# Shaping a minibinder against an archaeal GRAM domain protein

The starting design is a helical minibinder of 64 residues, aimed at a GRAM domain-containing protein from Archaea.

Target sequence: MSEDETYLGGFYMPFGVSIGHIGLKSLLGPPGLGPPVLGAGVYATNGRLFIIGPGKASFPSSLNKIAPGCNKSDFVPSTLTMDQNNALIGTLIENRMFEFSRDQISQIELKRPGLLGGGWLKITSADGQALEIRITAKMVYEWAVRLVQAFKPEAVTLD

Starting binder: MIEEILELVKDLSYEKAVPILVKLAKNTDDIEEKFAIFRVYDYVLDKHKKSEDDFFAFQDAVAQ

Modelled complex:
Amino acid sequence: MSEDETYLGGFYMPFGVSIGHIGLKSLLGPPGLGPPVLGAGVYATNGRLFIIGPGKASFPSSLNKIAPGCNKSDFVPSTLTMDQNNALIGTLIENRMFEFSRDQISQIELKRPGLLGGGWLKITSADGQALEIRITAKMVYEWAVRLVQAFKPEAVTLD
Amino acid sequence: MIEEILELVKDLSYEKAVPILVKLAKNTDDIEEKFAIFRVYDYVLDKHKKSEDDFFAFQDAVAQ
């Protein structure tokens, strides 16, 4: 029986988050964005984690037109039709800046935003690729925690 | 500064604080200032027990 890929949810923040450096030598794609870069999104399927880059402020609306509520933290994957699910994943593929396969991810670390310092999300793959996303809001941190725990709980470390 | 921005809105209702924060965010090109405004917004959102929908509305208002 082949396993179909299922959209699990995600969020996009046009402000208040930024993509940090990729500090690896391997074939990681484009040069690191460097801080500060406004805008990032994190979306998951049961097979992949997608990073949506800056300048995509209308991206959440385009997903919501496919499946209302798909950008909410209380989203339930079983509410999707097959056509909606496939269209959401196709849209993620078309708009991704980075993607990480679930099997390649070795660690997902999160730090809660504090009084004086911001939080972050760090994804490390087995091939040594790493990506850090700066997070300024507690609500975004809590969304990120729920999302990555649904995606690959065994890789998650909460700081 | 976060302190200055916070002083502008800390004693206001949510409905009065949000337009001020939106205006400040739209009137600056400094990314670190925008981050500071969003951190103050996070405080305001939490203080007034506002929802995820309110958070999205704030982001949309700033993005316009």

The binder rests on its third and fourth helices. Helix 3 runs from the target's Pro36 and Leu38, past Arg134 and Thr136, to Lys138. Helix 4 covers the target's Met13, Phe15, Met139 and Trp143. All structures and outcomes here are computed, with binding predicted from a model's rating of the interface rather than measured.

Each trial makes one or more replacements in the binder and is compared with the parent sequence, the best design up to that point. The parent changes only where stated.

## Helices 3 and 4 along the target surface

Problem: In trial 1, helix 3 receives F35M and D42E. Phe35 lies against target Gly16, Val17, Ser18, Leu38, Arg134 and Thr136, while Asp42 touches target Ala137 and bonds to both the charge and the backbone of Lys138. Do similar side chains serve?

Solution: The pair is predicted to be damaging, and the model cannot place the binder reliably. Losing a flat ring or lengthening the acid could each spoil the fit.

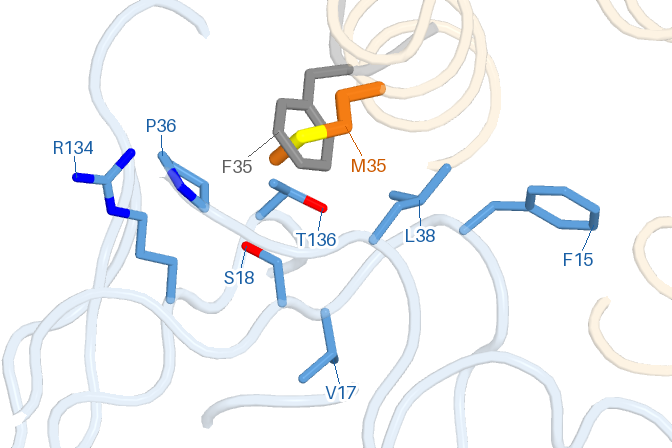
F35M near target Val17, Leu38, Arg134 and Thr136, with the old side chain gray, the new one orange and target residues blue. Dashes in these pictures mark polar contacts in a single prediction; only those that persist from model to model count as bonds in the text.

Problem: Trial 2 combines D42L with E52D. Asp42 pairs with target Lys138; Glu52, on helix 4, hydrogen-bonds to target Ser73 and Trp143 and touches Met139. What follows?

Solution: This is a poorer predicted binder, with no dependable placement. Leucine cannot form a salt bridge, and aspartate may fall short of its partners, but the two effects cannot be separated.

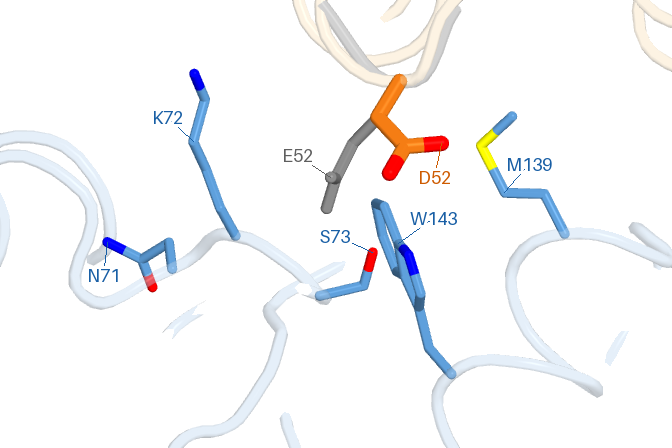
E52D, overlaid on the parent's pose, near target Ser73, Met139 and Trp143.

Problem: Trial 3 makes D46K and F56L. Asp46, on helix 3, grazes target Lys138, and Phe56, on helix 4, leans on target Trp143. How does the design fare?

Solution: It is inferior by the score, and its position on the target is uncertain. Repulsion between lysines and the loss of aromatic packing are both plausible causes.

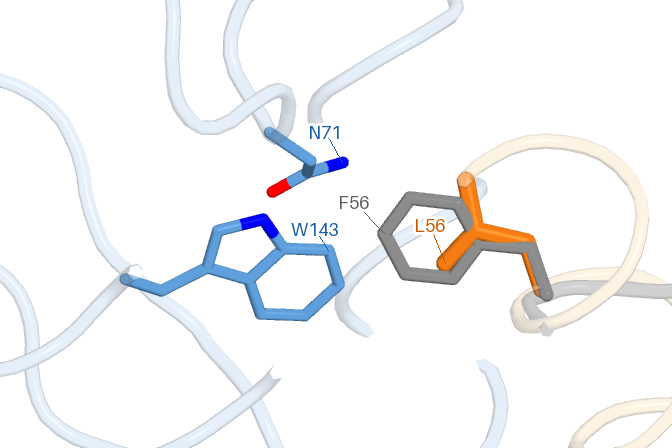
F56L beside target Asn71 and Trp143.

Problem: Trial 4 makes D42E alone, keeping the negative charge that pairs with target Lys138. Does one extra methylene matter?

Solution: The replacement is predicted to be damaging, leaving no trustworthy arrangement. Aspartate's short reach probably lets it meet the lysine's backbone and charged tip together. This replacement could explain trial 1 by itself, so the effect of F35M remains unknown.

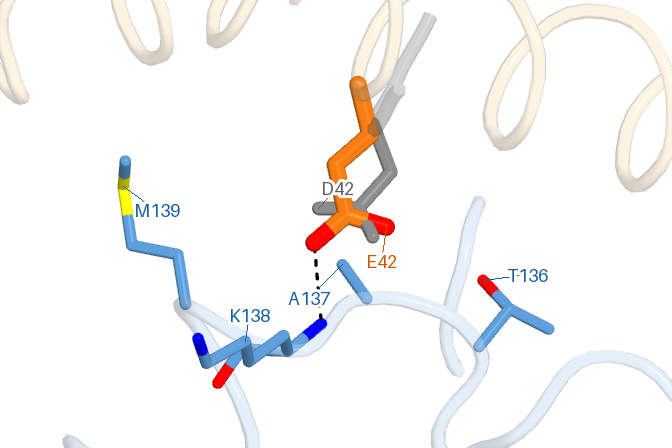
D42E beside target Thr136, Ala137, Lys138 and Met139.

## Around target Phe15, Leu115 and Met139

Problem: Trial 5 introduces V62W near the end of helix 4, where Val62 touches target Phe15. What does a large ring do here?

Solution: It is predicted to be tolerated, with no real change. Trp62 reaches target Phe15 and Leu38, and binder Phe58 meets Phe15, but binder Lys34 and Ala63 lose touch with that ring. The gains and losses seem to cancel.

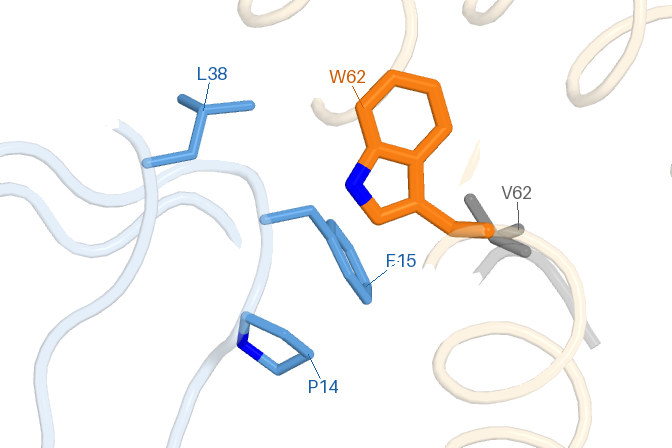
V62W beside target Pro14, Phe15 and Leu38.

Problem: Trial 6 pairs R39L with Q59N. Arg39, on helix 3, hydrogen-bonds to the backbone of target Leu115 and Leu116 and touches Thr136. Gln59, on helix 4, rests on target Met13 and Pro14. What happens when both shrink?

Solution: The result is a far better predicted binder and becomes the parent sequence. Leu39 nestles against target Gly118 and Thr136, binder Asp42 also reaches Thr136, and Asn59 only brushes target Phe15. A compact nonpolar side chain may suit this glycine-rich loop better than a flexible, charged one, though either replacement could be responsible.

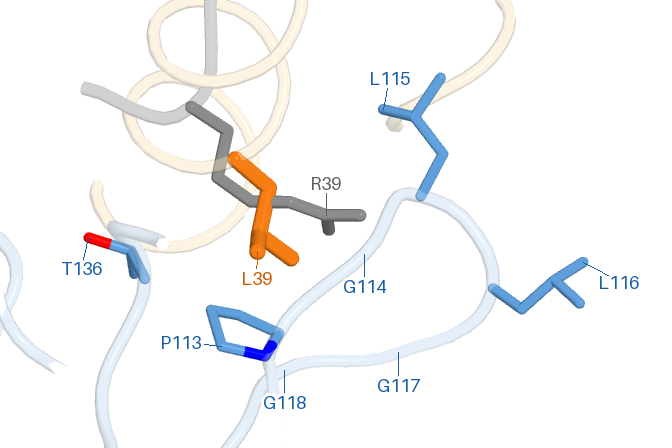
R39L beside target Leu115, Leu116, Gly118 and Thr136.

Problem: Trial 7 makes E52L. In this parent, Glu52 lies against target Met139 and Trp143. How does leucine compare beside these hydrophobic neighbours?

Solution: It is inferior by the score. Leu52 keeps both contacts and binder Asn59 gains some with target Pro14 and Phe15, but binder Phe55 loses target Met139. Leucine may disturb nearby packing, and it cannot hydrogen-bond to target Ser73 as glutamate did in the starting design.

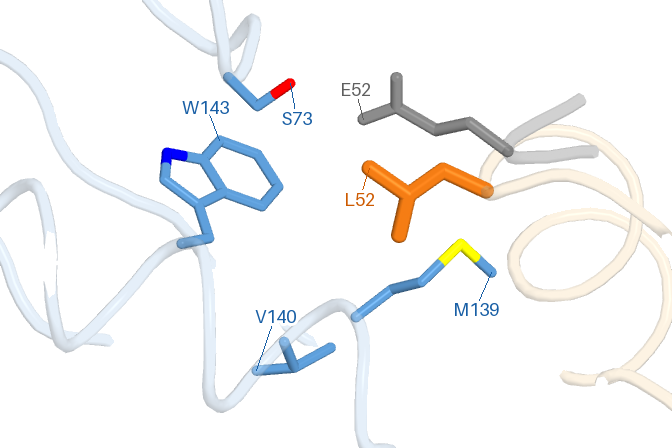
E52L among target Ser73, Met139, Val140 and Trp143.

Problem: Trial 8 makes L45F on helix 3, where Leu45 just skims target Met139. Does added bulk count?

Solution: Predicted binding is essentially unchanged. Phe45 is no more engaged than leucine, and a new salt bridge between binder Asp46 and target Lys138 brings no evident benefit.

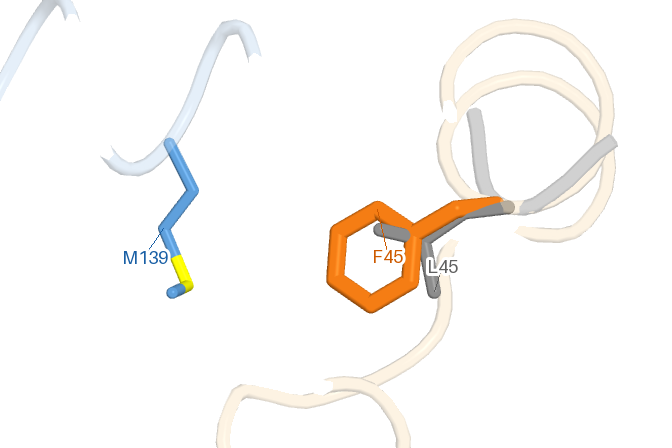
L45F near target Met139.

## The target's Gly16 loop and the interface margins

Problem: Trial 9 reverses a charge on helix 3 with K34D. Lys34 rests against target Leu38. How does an acid fare there?

Solution: The replacement is predicted to be advantageous and enters the parent sequence. Asp34 keeps the Leu38 contact and hydrogen-bonds to the backbone of target Gly16. Binder Ile31 also settles on Leu38, while binder Glu52 loses target Trp143. The likely gain is a short carboxylate accepting a bond from a backbone amide, which lysine cannot do.

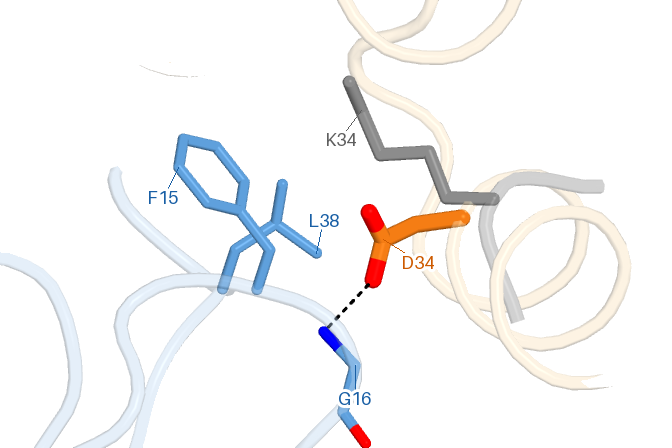
K34D beside target Phe15, Gly16 and Leu38.

Problem: Trial 10 makes S51L in the loop before helix 4. Ser51 has only a glancing contact with target Met139. What does leucine do here?

Solution: It gives a far poorer predicted binder that the model cannot dock convincingly. The contacts do not explain this. Serine often caps the start of a helix, so the damage may lie within the binder's own fold.

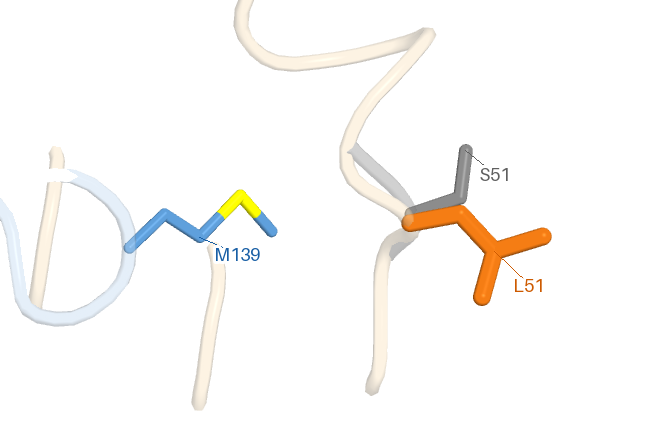
S51L, overlaid on the parent's pose, near target Met139.

Problem: Trial 11 makes I2T on helix 1, where Ile2 lightly brushes target Leu115. Does a smaller, polar residue change anything?

Solution: The replacement is predicted to be tolerated, scoring about level. Thr2 brushes Leu115 just as lightly, suggesting that this position contributes little.

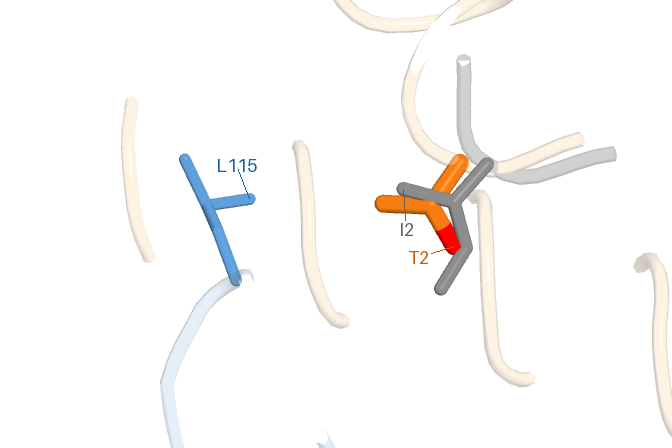
I2T near target Leu115.

Problem: Trial 12 combines L6Y with F35T. Leu6, on helix 1, grazes target Leu115, and Phe35 here presses on target Arg134 and Thr136. What is the outcome?

Solution: The variant is far inferior by the score and has no reliable bound position. Threonine probably leaves a hollow where the ring sat, although tyrosine could also crowd the binder's helices.

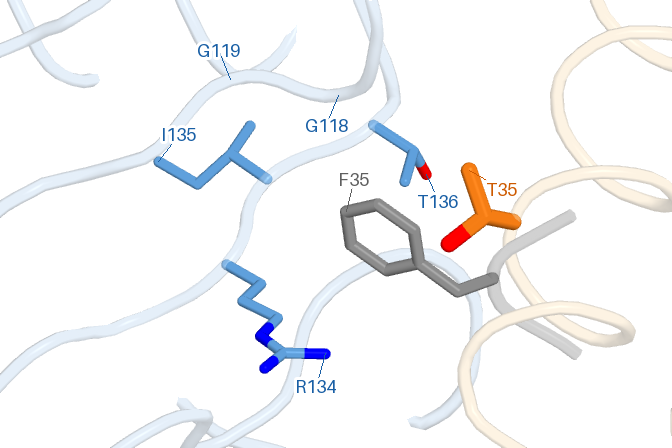
F35T beside target Arg134, Ile135 and Thr136.

## Helix 3 and the target's basic residues

Problem: Trial 13 makes D46E and K50G. Asp46 is marginally in contact with target Lys138, as is the loop residue Lys50 with target Met139. How does the pair perform?

Solution: It is predicted to be advantageous, and both replacements join the parent sequence. Glu46 lies along target Lys138 and forms salt bridges with it and with Arg112. Gly50 stays peripheral, and binder Phe35 gains contact with target Leu38. Reaching both positive charges is a likely benefit, but glycine may also ease the turn between helices.

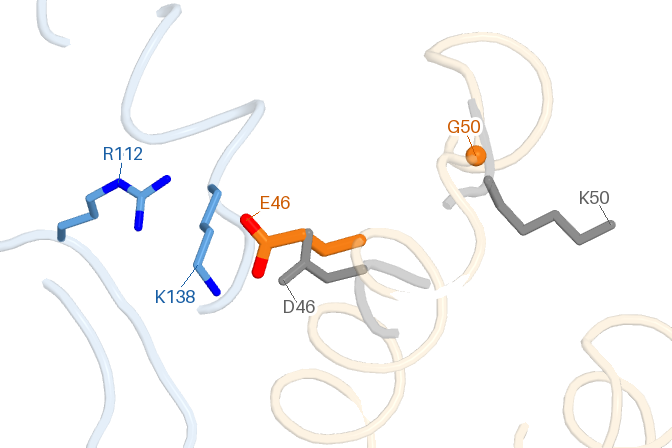
D46E and K50G, with target Arg112 and Lys138.

Problem: Trial 14 makes E32H and F35L on helix 3. Glu32 forms a salt bridge with target Arg134, and Phe35 spans the patch from target Gly16 to Thr136. Can histidine and leucine stand in?

Solution: Together they are predicted to be severely damaging, and no credible complex emerges. Histidine gives up the negative charge and leucine covers less surface than the ring; either loss may matter.

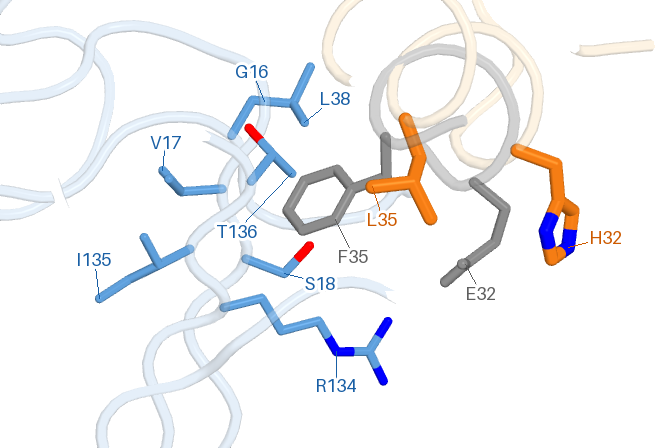
F35L and E32H near target Val17, Leu38, Arg134 and Thr136.

Problem: Trial 15 combines P19D with D34K. Pro19, on helix 2, has no lasting target contact, while Asp34 bonds to target Gly16 and touches Leu38. What follows?

Solution: This is a poorer predicted binder. Asp19 stays clear of the target, Lys34 keeps only the Leu38 contact, and binder Asn59 loses a contact with target Met13. The missing backbone bond fits the lesson of trial 9, though P19D may contribute.

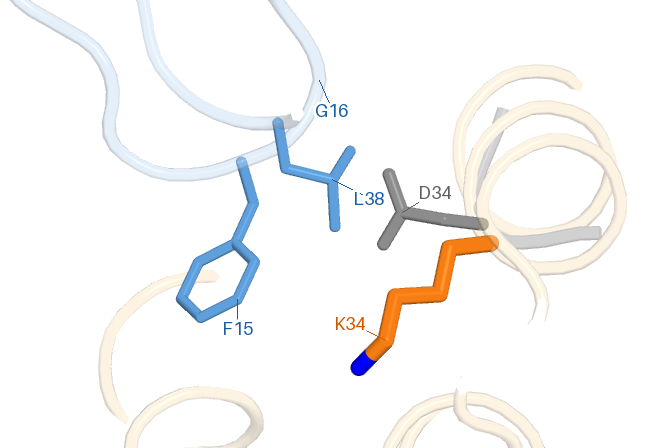
D34K beside target Phe15, Gly16 and Leu38.

Problem: Trial 16 makes L39G and G50A. Leu39 sits against target Gly118 and Thr136, and Gly50 skims target Met139. How does the design respond?

Solution: It is far inferior by the score. Gly39 only grazes target Leu115, Ala50 has no consistent contact, and binder Phe38 loses target Thr136. A new salt bridge from binder Asp53 to target Lys72 does not compensate. Glycine likely removes packing and weakens helix 3, while alanine might strain the loop.

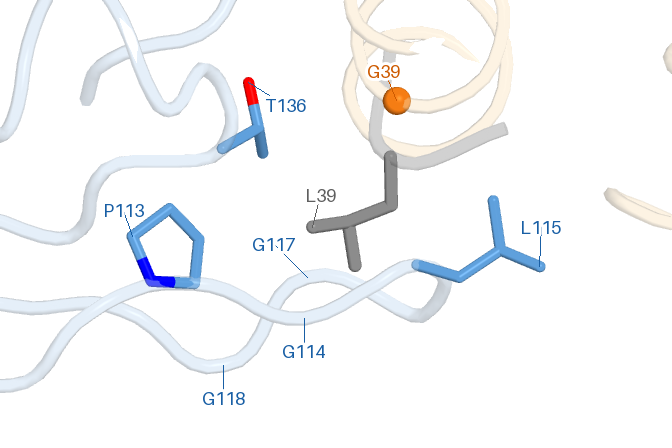
L39G beside target Leu115, Gly118 and Thr136.

## Helix 4 beside target Met13

Problem: Trial 17 pairs V40W with N59V. Val40, on helix 3, scarcely meets target Leu115, while Asn59 now rests on target Met13. What do more hydrophobic side chains do?

Solution: They are predicted to be very damaging, leaving the binder's placement unresolved. Tryptophan may be too bulky, and branched valine tends to sit poorly in helices, but neither is tested alone.

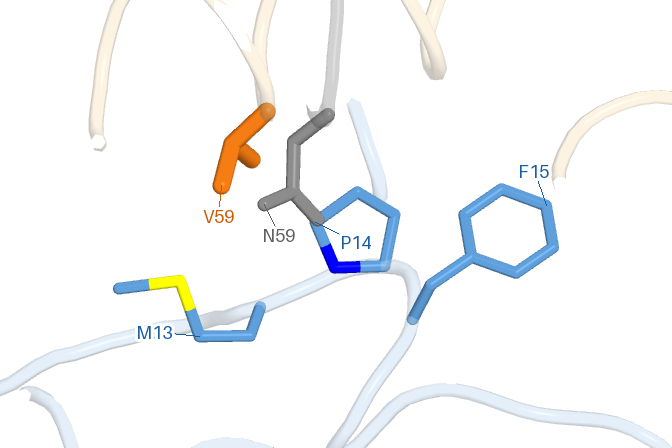
N59V beside target Met13, Pro14 and Phe15.

Problem: Trial 18 makes S13D and N59Q. The binder's loop residue Ser13 makes no persistent target contact, and Asn59 touches target Met13. What does the longer amide bring?

Solution: The variant is a poorer predicted binder. Gln59 touches target Phe15 and hydrogen-bonds to its backbone, yet binder Leu45 loses target Met139; Asp13 remains off the interface. Glutamine may shift the binder unfavorably, though S13D could act through the fold.

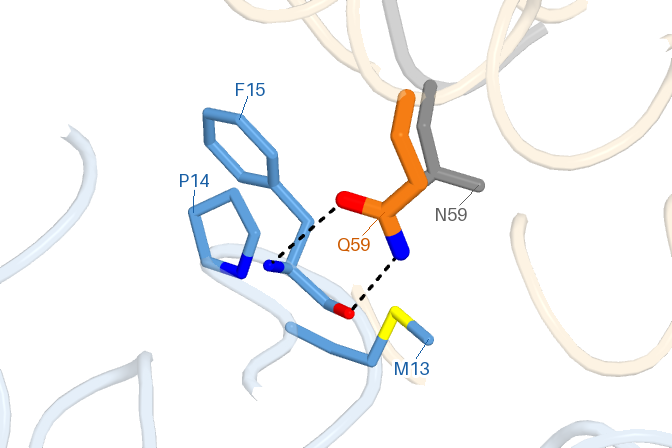
N59Q beside target Met13, Pro14 and Phe15.

## The whole interface

The best design is the one from trial 13, carrying K34D, R39L, D46E, K50G and Q59N. It is a far better predicted binder than the start, and its interface is modelled with confidence.

Final binder: MIEEILELVKDLSYEKAVPILVKLAKNTDDIEEDFAIFLVYDYVLEKHKGSEDDFFAFNDAVAQ

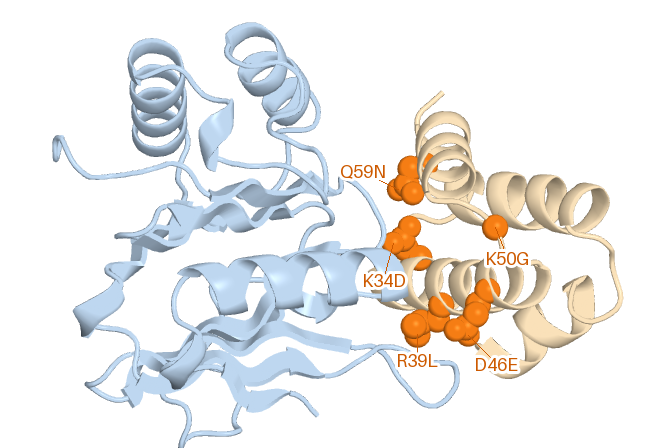
The final complex, with the target pale blue, the binder pale orange and side chains that differ from the start as orange spheres.

The predictions favor a nonpolar centre with precisely placed acids around it. On binder helix 3, Phe35 covers the patch between target Val17, Leu38 and Thr136, Phe38 meets target Phe15, and Leu39 fits against target Gly118. On helix 4, Phe55 and Phe56 cover target Met13, Met139, Val140 and Trp143, with the compact Asn59 alongside.

For the acids, length appears to matter as well as charge. The favored pattern has short aspartates at binder positions 34 and 42, for target Gly16 and Lys138. Longer glutamates sit at 32 for target Arg134, at 46 for Arg112 and Lys138, and at 52 for Ser73. The binder loop does best with Gly50 and Ser51.

Single replacements argue against lysine at binder position 34, glutamate at 42, and leucine at 51 or 52. Paired replacements suggest, less firmly, avoiding the loss of the rings at 35 and 56, glycine at 39 and a positive charge at 46. Larger rings at 45 or 62 bring no predicted gain.